# Reading mutations in a nanobody against a Nocardia HypC-family chaperone

Target sequence: MCLGIPGRVLDILDGYHDQIALIDVSGEQRKVNIGLLGDDPARPGDWVIIHMGFVVEKTDEAGAAAVLDGLRLLQRGDQL

Starting nanobody: EVQLVESGGGLVQAGGSLRLSCVASGINANLDYAAWYRQPPGNERDWVATIAGSTTNYADSVKGRFTVSRDNAKNTLYLQMNSLEPEDTATYYCWDRNNKIWGQGTLVTVSS

Backbone model:
Amino acid sequence: MCLGIPGRVLDILDGYHDQIALIDVSGEQRKVNIGLLGDDPARPGDWVIIHMGFVVEKTDEAGAAAVLDGLRLLQRGDQL
Amino acid sequence: EVQLVESGGGLVQAGGSLRLSCVASGINANLDYAAWYRQPPGNERDWVATIAGSTTNYADSVKGRFTVSRDNAKNTLYLQMNSLEPEDTATYYCWDRNNKIWGQGTLVTVSS
């Protein structure tokens, strides 16, 4: 949980054997590998957690917000 | 054998509007997951907008100006392009993700 960055899937890119998605990460669009998801592939609109250039799990909007809140807390020490 | 045919491209002045259409035909043709891409002259094909089920997503460069929509009864994907800028000049392609088929493209030229 505390090592991931949340993002939202925008599209699954052609030309990468369905292994690369375009994902919105805090307003920046990035190409991210989704191959670790296996039989549960990402789709446009999904919320995901990204670690070291890979999507490692799917989540929902609340889960993504919780991860962002955790990152914000770590960045500012013990402030909320 | 699904085929996609784009239409609606043309020459338009900056600030103008165009509506592109992409008609899907063939047995089992549908556009449940479809997208618009564009290829500016001399550049690679860039993602523009996606519609998948009820979800729509847009590239930052077109957000607020372009609207993707679908008419399932007509098997037609639309791209409404408003407030066009010269940087929008490109060949626009319809992409059917489920059948993995591209259309042949329609040229949009935006003059300054």
């Amino acid at each position: 949980m505390c090592l991931g960055i949340p993002g939202r899937v925008l599209d699954i890119l052609d030309g990468y054997h369905d292994q690369i998605a375009l994902i919105d990460v805090s307003g920046e669009q990035r190409k991210v590998n989704i191959g670790l998801l296996g039989d549960d592939p990402a789709r446009p609109g999904d919320w995901v957690i990204i670690h070291m250039g890979f999507v490692v799990e799917k989540t929902d909007e609340a889960g993504a917000a919780a991860v962002l809140d955790g990152l914000r807390l770590l960045q500012r020490g013990d402030q909320l | 054998e699904v085929q996609l045919v784009e239409s609606g491209g043309g020459l338009v002045q900056a600030g103008g509007s165009l509506r592109l259409s992409c008609v899907a035909s063939g047995i089992n043709a549908n556009l449940d997951y479809a997208a618009w891409y564009r290829q500016p002259p001399g550049n690679e094909r860039d993602w523009v907008a996606t519609i998948a089920g009820s979800t729509t997503n847009y590239a930052d460069s077109v957000k607020g100006r372009f609207t993707v929509s679908r008419d399932n009864a007509k098997n037609t994907l639309y791209l409404q392009m408003n407030s066009l800028e010269p940087e929008d000049t490109a060949t626009y392609y319809c992409w059917d993700r489920n059948n993995k088929i591209w259309g042949q493209g329609t040229l949009v030229t935006v003059s300054s």

The target is a HypC/HybG/HupF family hydrogenase formation chaperone from an unclassified Nocardia. Every structure and binding outcome here comes from computation rather than experiment. Numbering runs sequentially along each chain, without an antibody scheme.

The site combines a strand carrying target L10 and D11 with nearby loops. Initially, binder Y33 and T50 hydrogen-bond to target D11, while framework W47 covers target L10, D11 and L22. The binder's CDR2 rests on target P44, and its CDR3 residues R97 and K100 form salt bridges with target D18. Each round mutates the best design so far.

## Round 1: Y33→N and T55→S

Does this variant hold onto the target as well as the starting design?

Result: No, it is predicted to hold far less well. In CDR1, Y33 hydrogen-bonds to target D11 and leans on P44, which CDR2's T55 also touches. Both replacements are smaller and may cover that proline poorly, but no reliable pose emerges to confirm this.

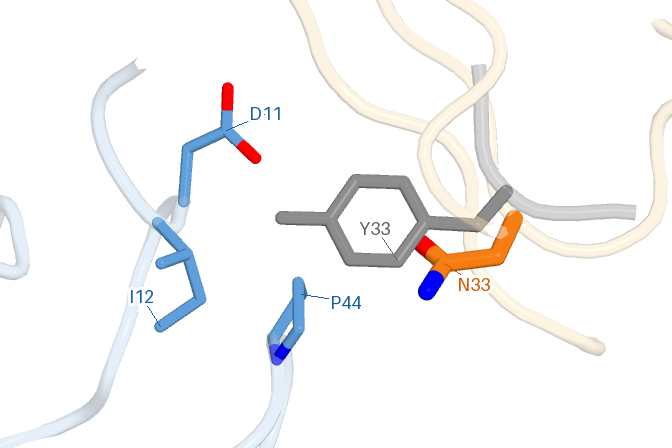
Y33→N near target D11, I12 and P44, with the old side chain gray, the new one orange and target residues blue. These views use one predicted model apiece and draw its polar contacts as dashes; some don't hold up in repeat predictions, and the text doesn't count them.

## Round 2: Y33→R and R97→Q

How does this variant stack up against the starting design?

Result: Far behind it in predicted binding. Position 33 loses its ring, and neutral glutamine cannot reproduce R97's salt bridge to target D18. The binder's placement becomes uncertain, and either mutation could be responsible.

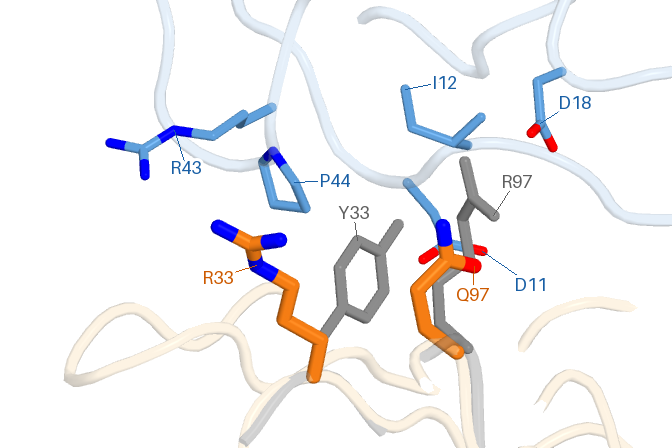
Y33→R and R97→Q overlaid on the earlier pose, near target D11, I12, D18, R43 and P44.

## Round 3: N28→S and T56→I

What is the expected binding outcome of these mutations?

Result: Likely severely impaired, with no dependable pose. Neither N28 in CDR1 nor T56 in CDR2 touches the target steadily, so contacts do not explain the drop.

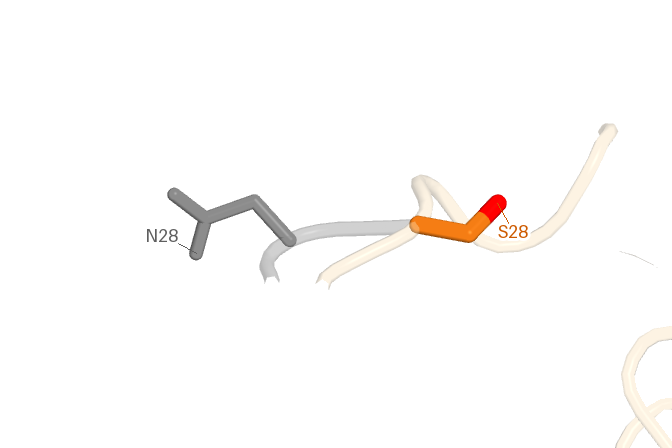
N28→S overlaid on the earlier pose, with no target residue close enough to draw.

## Round 4: Y33→K

Would you expect Y33→K to help the binder engage the target?

Result: No, it should greatly hinder engagement. Lysine might seem a natural partner for target D11, yet the complex cannot be placed reliably. A flexible, charged chain is perhaps a poor substitute for a flat ring here. The starting design stays.

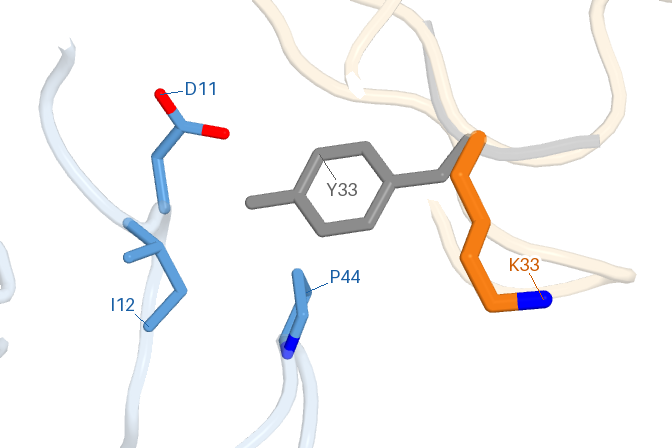
Y33→K overlaid on the earlier pose, near target D11, I12 and P44.

## Round 5: N57→V

Would N57→V strengthen the binder's grip?

Result: Yes, predicted binding strengthens. This CDR2 position gives up hydrogen bonds to target R8 and the L10 backbone but keeps its packing against L10. Binder T50 now bonds to that backbone, while binder D60 loses its bond to target Q29 and sits near the like-charged D24. Valine's nonpolar fit against leucine plausibly outweighs the losses. V57 is carried forward.

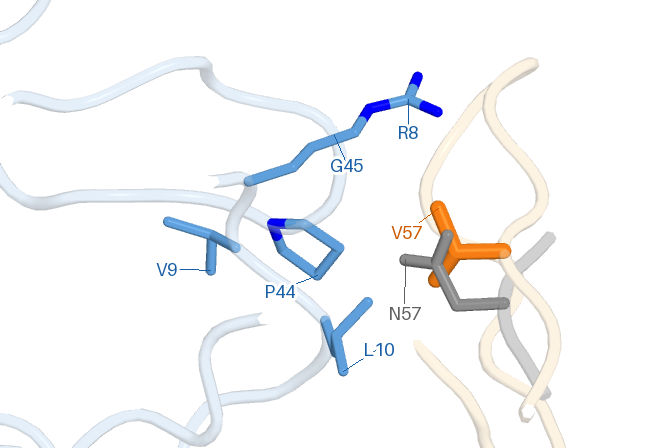
N57→V near target R8, L10 and P44.

## Round 6: Y33→H and A52→E

Is it true that these mutations would leave binding unaffected?

Result: No, predicted binding rises. In CDR2, E52 keeps alanine's contact with target P44 and adds packing and a salt bridge with R43. H33 makes no steady contact, giving up tyrosine's links to target D11, I12 and P44, and binder R97 loses its bridge to target D18. The new charge pair may pay for this, though neither mutation is tested alone. Both are kept.

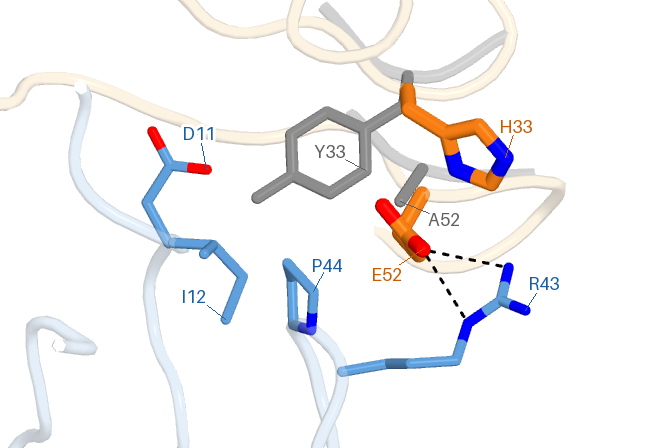
Y33→H and A52→E near target D11, I12, R43 and P44.

## Round 7: A35→K

Does the A35→K variant hold on as well as the best design so far?

Result: No, the modelled hold is far weaker, and no clear pose forms. CDR1's A35 only grazes target D11. Lysine offers the opposite charge, but there may be too little room for it.

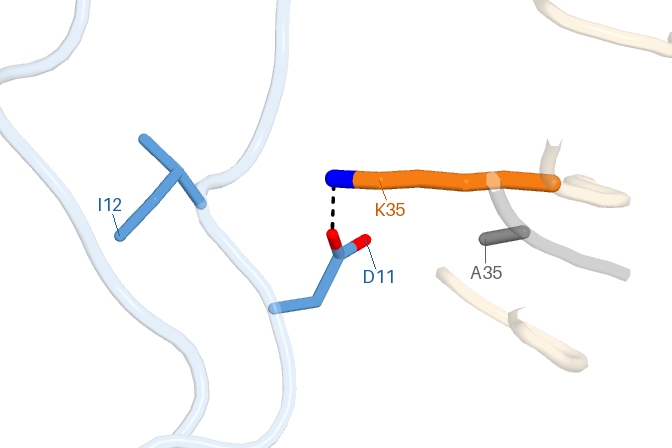
A35→K near target D11 and I12.

## Round 8: E52→K and R97→G

How does this variant stack up against the best design so far?

Result: Far behind in predicted binding, with its placement unresolved. Lysine would put a positive charge beside target R43, while glycine removes the side chain resting on target I12. Either could be costly.

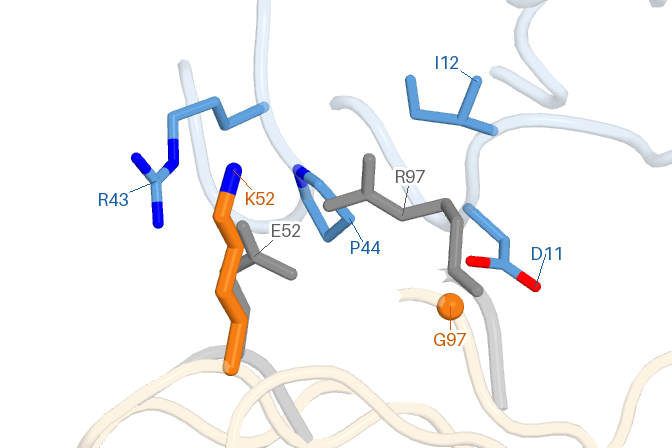
E52→K and R97→G overlaid on the earlier pose, near target D11, I12, R43 and P44.

## Round 9: E52→D and K100→H

What binding outcome is expected from this pair?

Result: Likely impaired. The shorter D52 still bridges to target R43 and touches P44, but no longer packs along the arginine. H100 merely brushes target D18, where lysine made a salt bridge. These losses may outweigh a new contact between binder T50 and target D11. Neither mutation is kept.

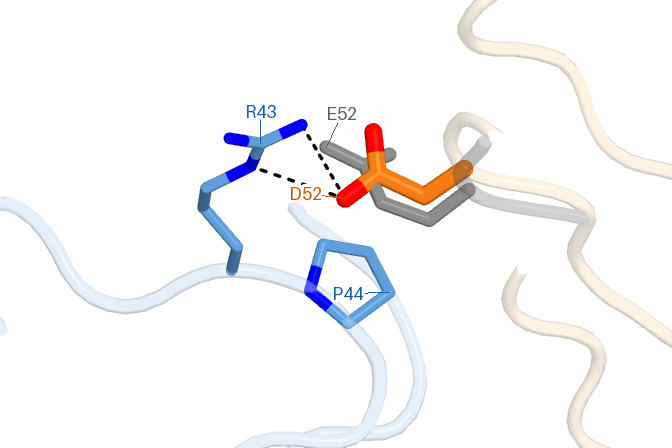
E52→D near target R43 and P44.

## Round 10: T50→S and W95→Y

Would you expect these mutations to help engagement?

Result: Yes, they should help. S50 keeps the hydrogen bond to the target's L10 backbone while letting go of P44. In CDR3, Y95 lies against target D14 as tryptophan did. Binder Y37 now contacts target D11, and binder R97 forms a salt bridge with it, despite nearing target R43. The smaller side chains may let their neighbours settle around D11. Both are carried forward.

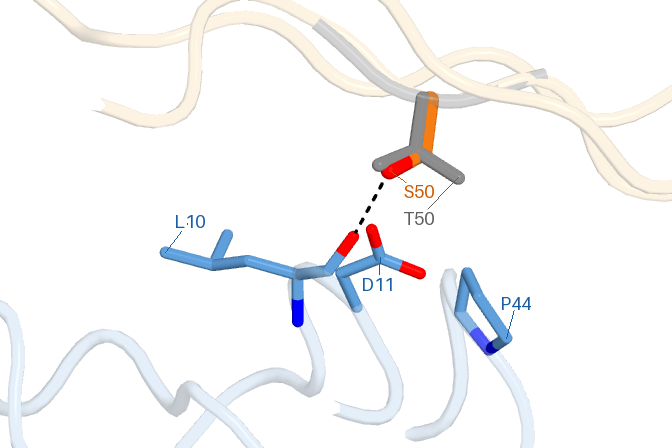
T50→S near target L10, D11 and P44.

## Round 11: E52→T and Y95→F

Would this pair strengthen the grip?

Result: No, the predicted grip weakens sharply. T52 loses target R43 and hardly reaches P44, whereas F95 preserves contact with target D14. The lost salt bridge is the likelier cause, although the missing tyrosine hydroxyl could also matter.

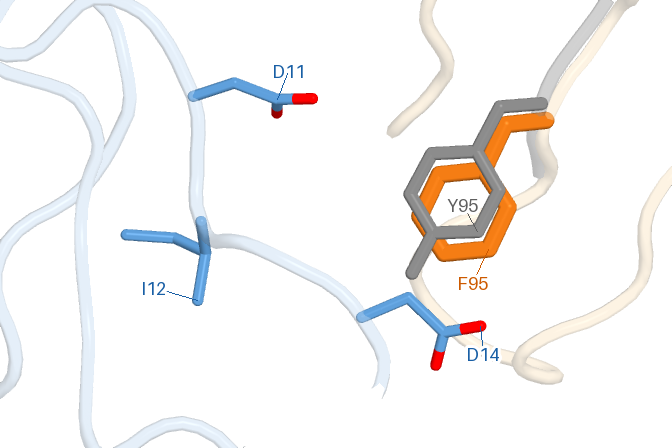
Y95→F near target D11, I12 and D14.

## Round 12: R97→W

Is it true that R97→W would leave binding unaffected?

Result: No, predicted binding drops steeply, leaving no trustworthy pose. R97 bridges to target D11 and lies against I12 and P44. Tryptophan removes the repulsion from target R43, but probably lacks the charge and shape this spot needs.

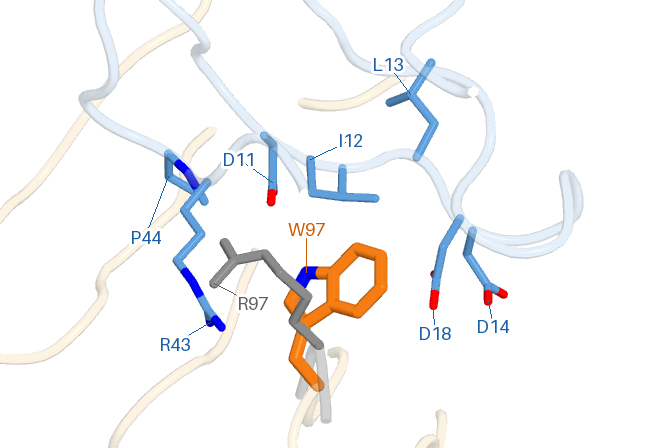
R97→W near target D11, I12, R43 and P44.

## Round 13: A35→P and A59→D

Does this variant hold on as well as the best design so far?

Result: No, it is predicted to hold far less well. P35 presses against target D11 and CDR2's D59 hydrogen-bonds to target Q29, residues that the alanines only skim. Binder Y95 and R97 gain hydrogen bonds to target D14 and the I12 backbone respectively, though R97 leaves P44. These mostly added contacts do not explain the loss; proline may strain the binder's backbone.

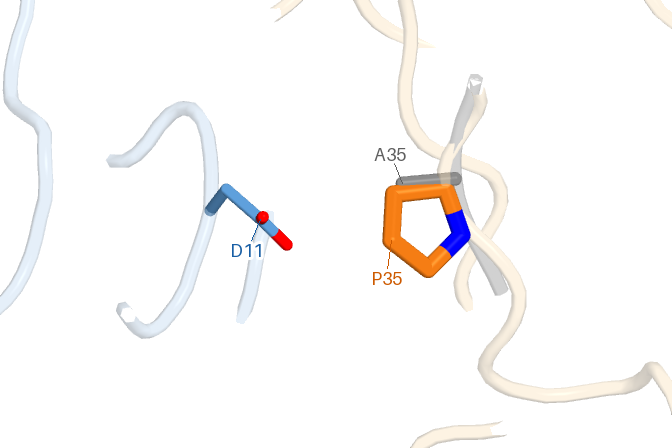
A35→P beside target D11.

## Round 14: E52→R and Y95→W

How does this variant compare with the best design so far?

Result: Far behind it in modelled binding. R52 bridges to target D46 and bonds to the P44 backbone, but faces the like-charged R43. W95 still touches target D14. Binder H33 gains contact with target D11 and P44, while binder Y37 leaves D11 and binder R97 switches from D11 to D18. Both the charge reversal and this rearrangement may contribute.

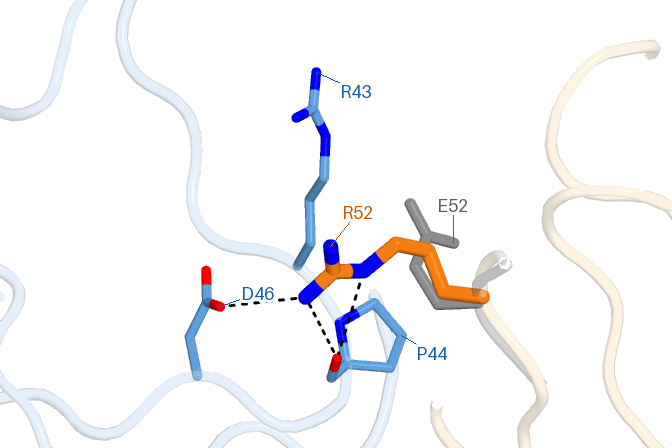
E52→R near target R43, P44 and D46.

## Round 15: V57→L and R97→K

What binding outcome is expected here?

Result: Likely severely impaired, with no settled pose. Leucine may crowd target L10, and lysine keeps the charge but lacks arginine's broad hydrogen-bonding tip for target D11. Their effects cannot be separated.

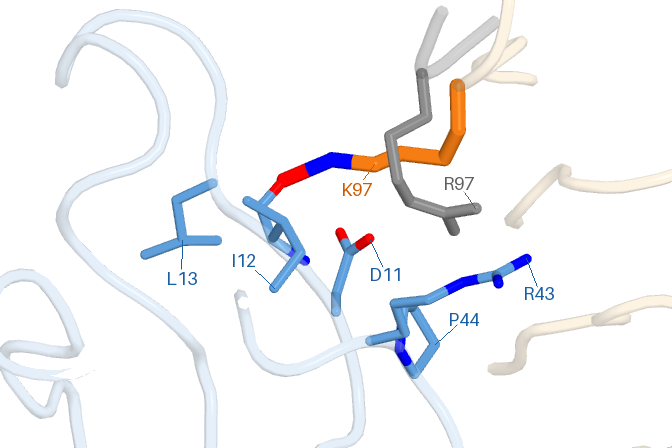
R97→K near target D11, I12, R43 and P44.

## Round 16: Y95→F and R97→M

Would you expect these mutations to help engagement?

Result: No, they should hinder it greatly, and the pose is uncertain. Phenylalanine retains a ring for target D14, but methionine cannot form a salt bridge with target D11. That loss is a plausible cause, though not an isolated one.

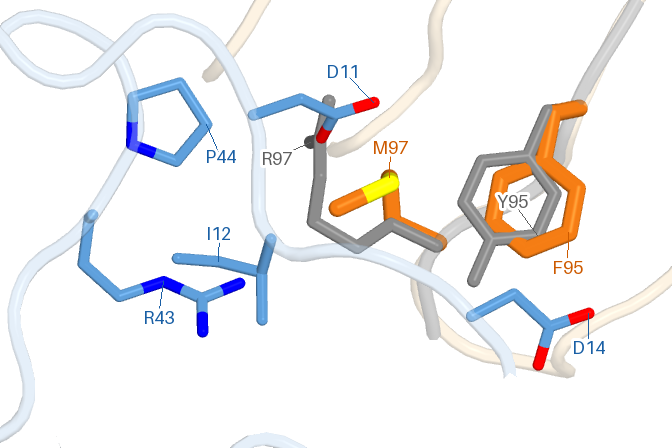
R97→M and Y95→F overlaid on the earlier pose, near target D11, I12, D14, R43 and P44.

## Round 17: S50→G and Y95→Q

Would this pair strengthen the grip?

Result: No, the predicted grip is much weaker, with no convincing placement. Glycine removes the hydroxyl near the target's L10 backbone, and glutamine removes the ring against target D14. Either may matter.

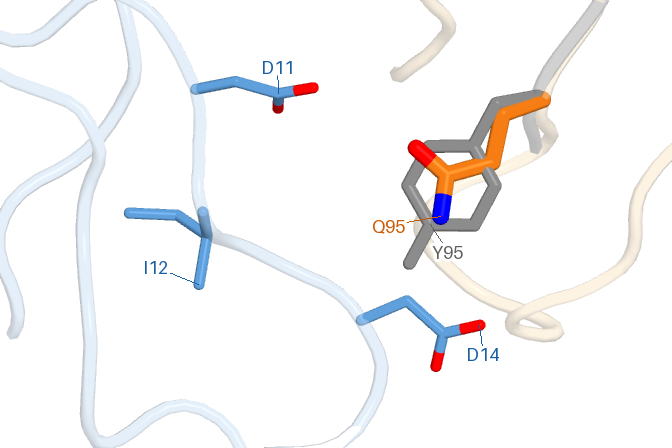
Y95→Q overlaid on the earlier pose, near target D11, I12 and D14.

## What this target wants from a binder

The best design overall comes from round 10 and carries Y33→H, T50→S, A52→E, N57→V and W95→Y. Its predicted binding is far better than the start's, with a confidently modelled interface.

Final sequence: EVQLVESGGGLVQAGGSLRLSCVASGINANLDHAAWYRQPPGNERDWVASIEGSTTVYADSVKGRFTVSRDNAKNTLYLQMNSLEPEDTATYYCYDRNNKIWGQGTLVTVSS

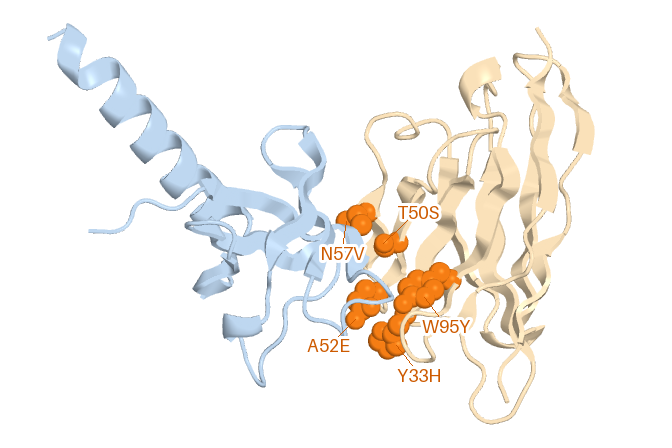
The final complex, with the target pale blue, the binder pale orange and the mutated side chains as orange spheres.

The predictions favor nonpolar cover for target L10 from binder W47 and V57, with a small hydroxyl at position 50 bonding to its backbone. They favor binder Y37 and R97 around target D11, glutamate at 52 against target R43 and P44, and lysine at 100 for target D18. Binder Y95 and W102 meet target D14 with aromatic side chains.

They argue against lysine at binder position 33 or 35, replacing R97, or removing the negative charge at 52. Only N57→V, Y33→K, A35→K and R97→W are tested alone, so the other preferences are less certain. Extra contacts by themselves do not guarantee better predicted binding.